The binder covers a broad, largely hydrophobic surface of myosin regulatory light chain 2 from Caenorhabditis elegans. Its first helix lies against the target's C-terminal half, beside a loop that offers backbone groups for hydrogen bonding. Its second helix sits mainly among aliphatic and aromatic side chains of the N-terminal half.

Target sequence: MSKAAKKKSSKKRSGSEAAQFDQKTIQEFKEAFGIMDQNKDGIIDKSDLKDLYASMGQIAPDSQIDAMIKEASGPINFTVFLTLFGERLTGTDPEATIVGAFAMFDKKDCGKIKEDDLIKILQNKRGEPLDEDEVKAMYKGKPPIEGGEVDYKAFAHLITTGAQDELASA

Starting binder sequence: NEEIEMKKLRAAIFNWFYQRNFRKKIKKASGKKRKILELLKMIQQILFLWEAMALMKQLEEAEERERNQ

This is the structural model for those sequences.
């Protein structure tokens, strides 16, 4: 007797698809926010970012931190944090952003830049250049360089996923 | 403008070999240590995204200045 009486009395039919973030993902974001909010005042501000970078052994220039806060339109609470990063971590990845940055130096729009040009970009004395040990660490990741040319779309993919390291282990 | 793009690429590559180091440590870790490492890896990725968004905003502002002159 599967008459419609049971189906018609079901009230949980409307709009309860799993369109919201996974509960584990939201919990992970909440934990990450709590670590980033160093002074536990419920917002991430410039001083929190300075302390966070320092705890990771990095020194971020004030101008970089100012630009980050400006991009977010000021210090951020958890709701804004989730809005800014939730979709971008799950739906949009930084791969296209890195490809776009590489493309600025690809004058021929051919999908490749010279290895020499890459090293020049990394070690130019303006800003915070990579040292020799850091460049050496880059090469240990086996970037997609063939014949002195960098396939930067493949490199951007490797930078965001690490998938090429797993293939090389065979 | 080229300076901004150079900083973006340096940050991306620097983030990459740090993320690689996190992945190696995570494979060897278990329990609470693994969870802490996964959170740190996520935080590093969040910082990378935030830096990239700030740089993309600067590119948009530069293009708008060019149009307004």
């Amino acid at each position: 007797m599967s008459k419609a009486a049971k189906k018609k009395s079901s009230k949980k039919r409307s709009g309860s698809e799993a369109a919201q973030f996974d509960q584990k993902t939201i919990q992970e974001f909440k934990e990450a926010f709590g670590i980033m909010d160093q002074n536990k005042d419920g917002i991430i501000d410039k001083s929190d970012l300075k302390d966070l970078y320092a705890s990771m052994g990095q020194i971020a220039p004030d101008s970089q931190i100012d630009a980050m806060i400006k991009e977010a339109s000021g210090p951020i609470n958890f709701t804004v944090f989730l809005t800014l990063f939730g979709e971008r971590l799950t739906g949009t990845d930084p791969e296209a952003t890195i490809v776009g940055a590489f493309a600025m130096f690809d004058k021929k729009d051919c999908g490749k830049i010279k290895e020499d040009d890459l090293i020049k970009i990394l070690q130019n004395k303006r800003g915070e250049p990579l040292d020799e040990d850091e460049v050496k660490a880059m090469y240990k990741g086996k970037p997609p360089i063939e014949g002195g040319e960098v396939d930067y779309k493949a490199f951007a993919h490797l930078i965001t996923t690490g998938a090429q390291d797993e293939l090389a282990s065979a | 403008n080229e300076e901004i793009e150079m900083k973006k690429l340096r940050a991306a590559i620097f983030n990459w070999f740090y993320q690689r180091n996190f992945r190696k440590k995570i494979k060897k870790a278990s329990g609470k240590k693994r969870k802490i490492l996964e959170l740190l890896k996520m935080i590093q990725q969040i910082l990378f995204l935030w830096e990239a968004m700030a740089l993309m905003k600067q590119l948009e502002e530069a293009e708008e200045r060019e149009r307004n002159q």

All structures and binding effects described here come from computation rather than measurement. Each round makes one or two swaps in the template, meaning the best binder so far, and is compared with it.

Round 1 pairs L9G with W16V in the first helix, and predicted binding is about the same. Leu9 rests against target Ala101, Phe102, Phe105 and Ile121, whereas glycine makes almost no contact. Val16 trades the tryptophan's site around target Met138, Phe155 and Ile159 for Leu122. The binder shifts and forms new salt bridges, which may offset the lost packing. Neither swap is kept.

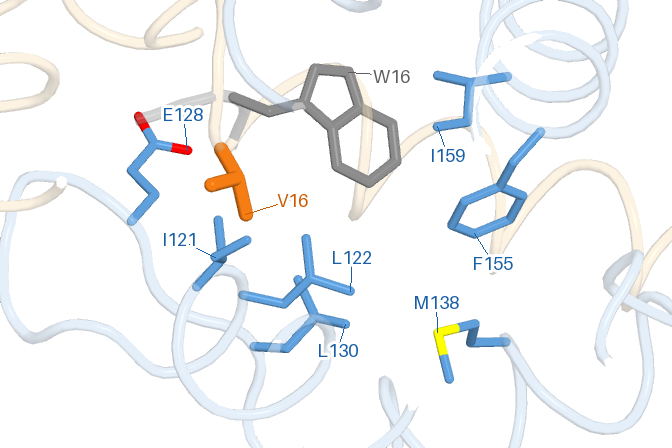
W16V near target Leu122, Met138, Phe155 and Ile159, with the old side chain gray, the new one orange and target residues blue. Dashes in these pictures mark polar contacts in a single prediction; the text follows the consensus of the predictions, so the two can differ.

In round 2, R10Y with M53F is predicted to be neutral. Like the arginine, Tyr10 hydrogen-bonds to the target loop backbone at Arg126, while its other bond moves from Ile121 to Glu128. On the second helix, Phe53 adds target Phe85 to the methionine's neighbours, Glu71 and Arg88. The binder repositions without a net gain, and the template stands.

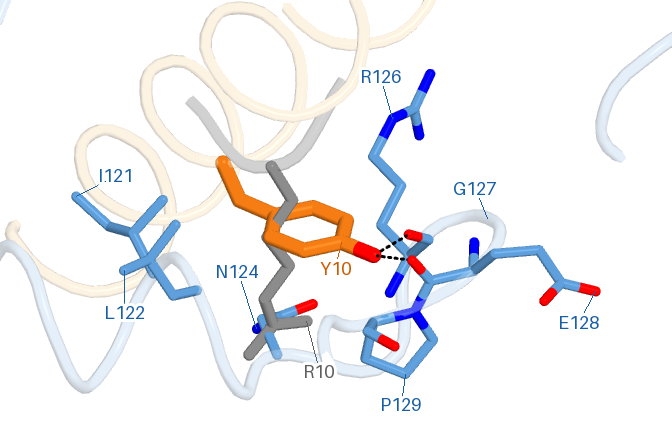
R10Y beside target Ile121, Asn124, Arg126 and Glu128.

Round 3 tests M42Y, and the modelled interaction gets slightly weaker. Met42, on the second helix, contacts target Glu28 and Phe29, and tyrosine also reaches Ala32 and Leu89. Its rigid ring or polar hydroxyl may suit this mostly nonpolar site less well despite the added contact, so methionine stays.

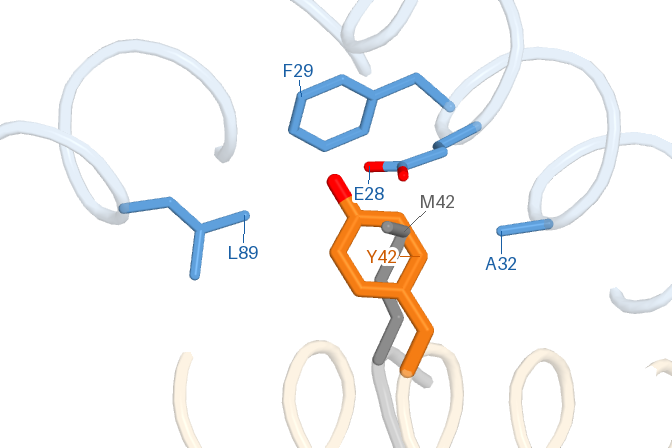
M42Y among target Glu28, Phe29, Ala32 and Leu89.

R10K, in round 4, leaves predicted binding essentially unchanged. Lysine hydrogen-bonds to the backbone of target Lys125 and Arg126, where arginine uses Ile121 and Arg126. Either long, positive side chain appears able to engage the loop, and the swap is not retained.

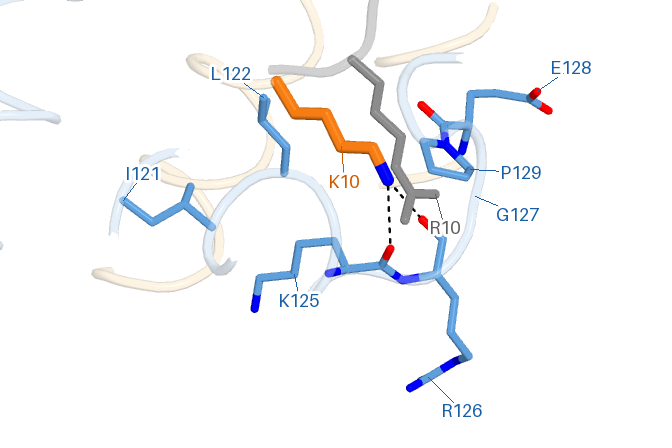
R10K next to target Ile121, Lys125, Arg126 and Glu128.

Round 5 introduces L47V, which is predicted to be neutral. The shorter side chain, midway along the second helix, loses target Leu52 but still meets Tyr53 and Met56. That remaining hydrophobic contact seems sufficient, although it gives no reason to replace leucine.

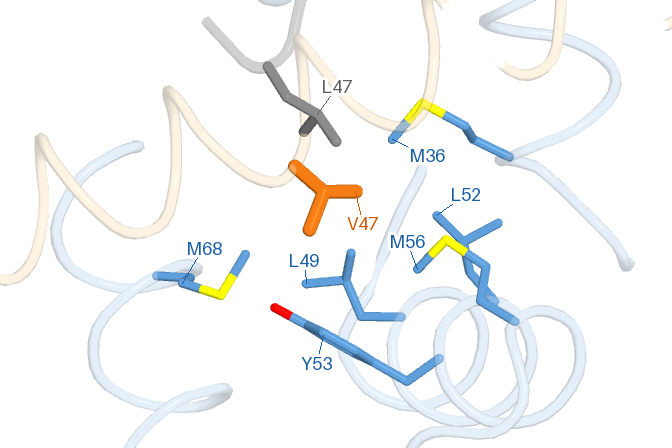
L47V with target Leu52, Tyr53 and Met56.

F48A, in round 6, is expected to hurt and is not kept. Phe48 lies against target Pro94, while alanine has no consistent partner. Aromatic rings pack well on proline, but that may be only part of the explanation, because the same contact disappears without penalty in round 5.

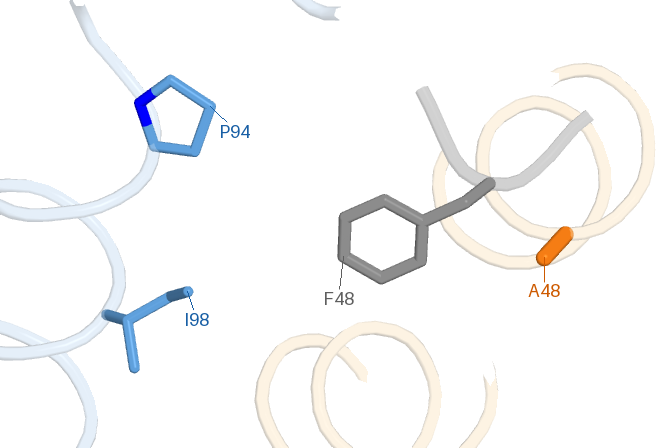
F48A opposite target Pro94 and Ile98.

Round 7 makes the charge reversal E5R, and predicted binding is much stronger. Near the start of the first helix, Glu5 contacts target Ala101, Met104 and Phe105, whereas Arg5 keeps only Met104. Farther away, target Gln58 gains packing from binder Tyr18 and a hydrogen bond from binder Gln44. The local contacts do not explain so large an effect, though altered electrostatics may help seat the binder. E5R enters the template.

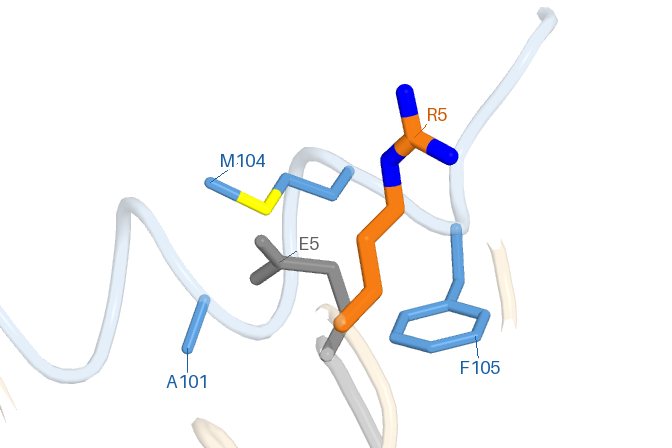
E5R alongside target Ala101, Met104 and Phe105.

With I13A in round 8, the modelled interaction gets much weaker. Ile13 touches target Leu122, but the binder moves and Ala13 lies by target Ile159 instead. Binder Arg5, Met6 and Leu9 lose their respective contacts with target Met104, Phe105 and Ala101. Hydrophobic bulk at position 13 probably helps hold the first helix in register, and isoleucine remains.

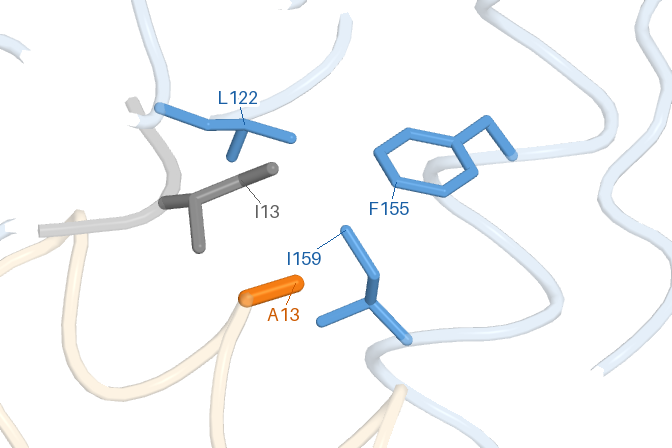
I13A near target Leu122, Phe155 and Ile159, with the old binder overlaid on the new pose.

Round 9 tests W16D, with no appreciable change in predicted binding. Trp16 sits against target Met138, Phe155 and Ile159. Aspartate keeps Ile159, adds Ile98 and Thr160, and hydrogen-bonds to the Thr160 backbone. Binder Arg20 also gains a bond to the backbone of target Ile159. These polar contacts may compensate for the missing ring, but the template keeps tryptophan.

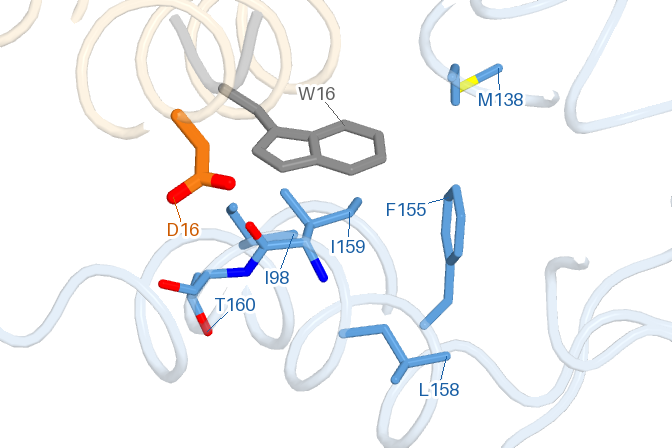
W16D among target Ile98, Met138, Phe155, Ile159 and Thr160.

M42L, in round 10, is predicted to be neutral and is not adopted. Leucine adds target Ala32 and Leu89 to the methionine's Glu28 and Phe29. Tyrosine reaches the same residues at a slight cost in round 3, which suggests that side-chain shape or polarity matters more here than extra reach.

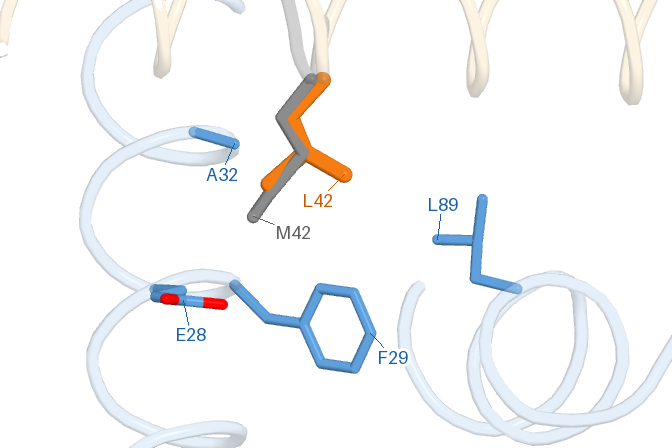
M42L against target Glu28, Phe29, Ala32 and Leu89.

In round 11, M6K leaves the modelled interaction about as strong as before. Both side chains lean on target Phe105, and the hydrocarbon stem of lysine can plausibly stand in for methionine at this first-helix position. The template is unchanged.

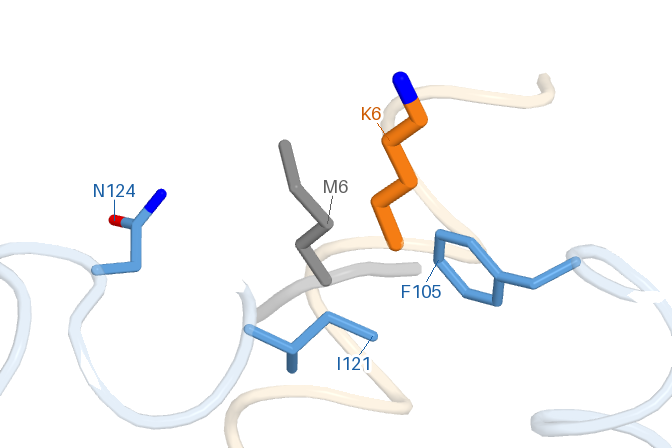
M6K near target Phe105, Ile121 and Asn124.

Round 12 introduces R20W, which is predicted to be deleterious. Arg20, late in the first helix, only grazes target Ala137, and tryptophan packs against it more fully. Meanwhile, binder Trp50 loses target Ile69. These changes offer no clear cause, although a large aromatic group may be poorly accommodated at the interface rim. Arginine stays.

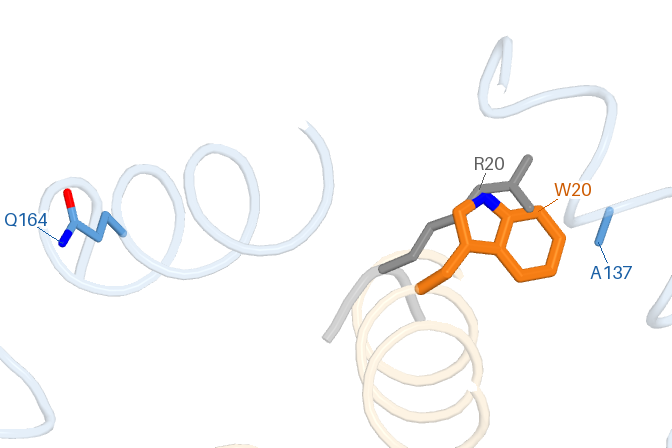
R20W with target Ala137 and Gln164.

Round 13 combines R5K and R10K, and predicted binding holds steady. Lys5 preserves the arginine's contact with target Met104. Lys10 likewise keeps target Leu122 and adds a hydrogen bond to the Asn124 backbone. Both swaps conserve positive charge, which may be why the pair is tolerated. Neither is carried forward.

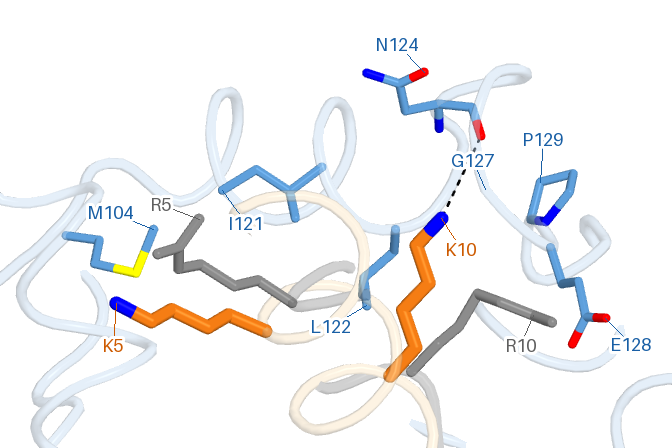
R5K and R10K with target Met104, Leu122 and Asn124.

After I46Y in round 14, predicted binding is much weaker. Ile46 projects from the second helix into a hydrophobic pocket formed by target Met36, Phe81, Phe85 and Leu89. Tyrosine loses Met36 and extends to Phe29 and Ala32, while binder Met42 loses its own contact with target Phe29. Crowding or burial of the hydroxyl is a likely cause, and isoleucine is retained.

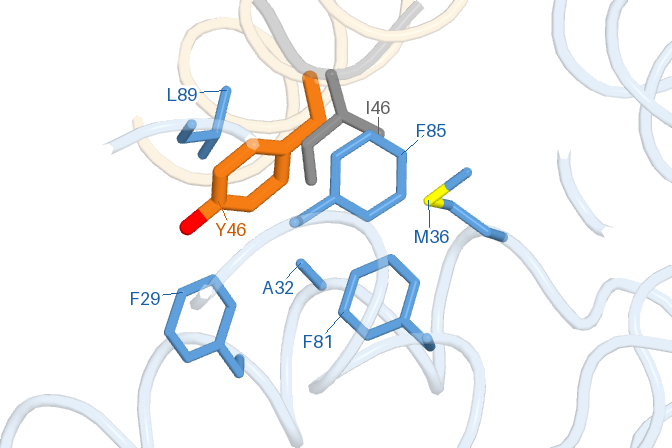
I46Y among target Phe29, Met36, Phe81, Phe85 and Leu89.

W16I, in round 15, is expected to hurt substantially and is set aside. Isoleucine contacts target Leu122 in place of Met138, Phe155 and Ile159, and the start of the first helix leaves its site on target Ala101, Met104 and Phe105. Lost bulk alone cannot explain this, since aspartate is tolerated, as is valine alongside L9G on the earlier template. The cost may depend on how each variant resettles.

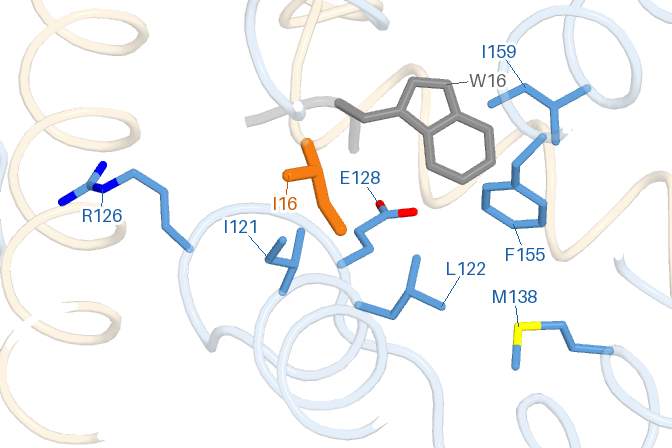
W16I beside target Leu122, Met138, Phe155 and Ile159.

Round 16 tests F14R, and the modelled interaction gets stronger. Phe14, in the middle of the first helix, contacts only target Leu130. Arginine keeps that contact, hydrogen-bonds to the backbone of target Glu128 and Pro129, and forms a salt bridge with Glu134. A nonpolar stem with a positive tip appears well matched to this acidic patch. F14R joins E5R in the template.

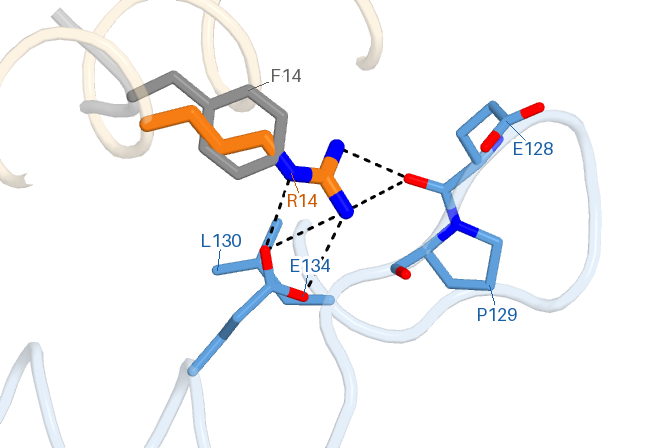
F14R next to target Glu128, Pro129, Leu130 and Glu134.

In round 17, F17M together with A52L is predicted to be slightly beneficial. Met17 has the same target partners as the phenylalanine: Glu134, Ala137 and Met138. On the second helix, Ala52 scarcely reaches target Thr97, whereas leucine settles against Pro94. Added hydrophobic packing or a more flexible fit could contribute, but neither swap is tested alone. Both enter the template.

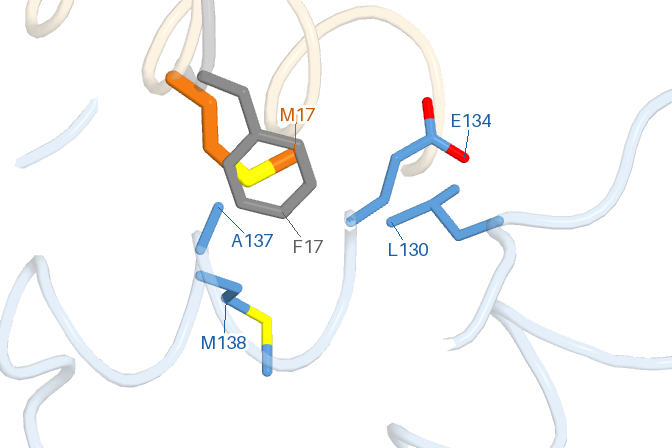
F17M against target Leu130, Glu134, Ala137 and Met138.

Round 18 pairs R23K with L49Q, and predicted binding is slightly weaker. Lys23 still touches target Glu166 but lacks the arginine's salt bridge to it. Gln49 keeps the leucine's contacts with target Arg88 and Leu89 and bonds to the Arg88 backbone, but loses Pro94. Either loss could account for the small decline, and neither swap is kept.

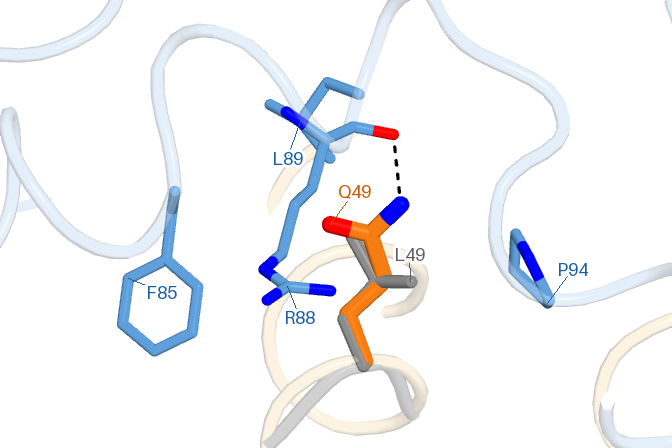
L49Q near target Phe85, Arg88, Leu89 and Pro94.

M6Y and K8Q, in round 19, are together predicted to be neutral. Tyr6 adds target Phe105 and Asn124 to the methionine's Ile121 and Arg126. Gln8 retains the lysine's contact with target Thr97 but not Ala101. On the other helix, binder Ile46 loses target Met36 and Phe81, so gains and losses may cancel. The template stands.

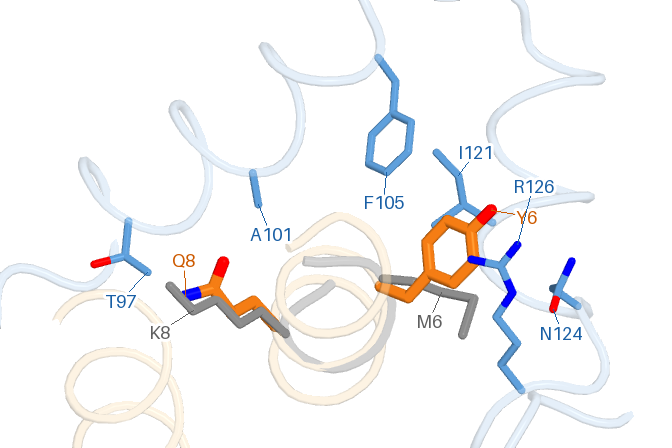
M6Y and K8Q with target Thr97, Ala101, Phe105, Ile121, Asn124 and Arg126.

The best design overall is the round 17 template, which carries E5R, F14R, F17M and A52L. Its predicted binding is much stronger than that of the starting binder, and its interface is modelled with confidence.

Final binder sequence: NEEIRMKKLRAAIRNWMYQRNFRKKIKKASGKKRKILELLKMIQQILFLWELMALMKQLEEAEERERNQ

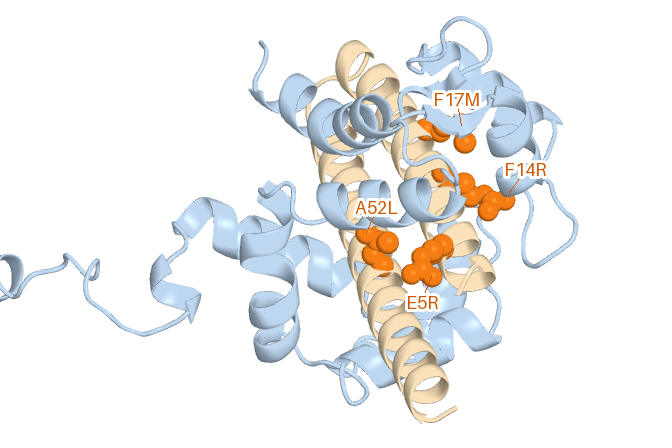
The final complex, with the target pale blue, the binder pale orange and the side chains changed by E5R, F14R, F17M and A52L as orange spheres.

For this target, the predictions favor two helices with hydrophobic contact faces and well-placed positive side chains. On the binder's first helix, they favor arginine over glutamate at position 5, where lysine also appears acceptable, and isoleucine over alanine at position 13, facing target Leu122. Position 14 is better served by arginine, which reaches both the target loop backbone and Glu134. Binder positions 6 and 10 accept several long side chains, and Met17 with Leu52 offers a small joint advantage.

On the second helix, the models favor an aliphatic Ile46 in the pocket by target Phe81 and Phe85, with Phe48 near target Pro94. Binder Ile43 and Trp50 also pack extensively, although no swap tests them, while positions 42 and 47 tolerate modest aliphatic changes. The swaps most clearly to avoid are I13A, W16I and I46Y, followed by F48A and R20W. Smaller predicted penalties attach to M42Y and to the combination of R23K and L49Q.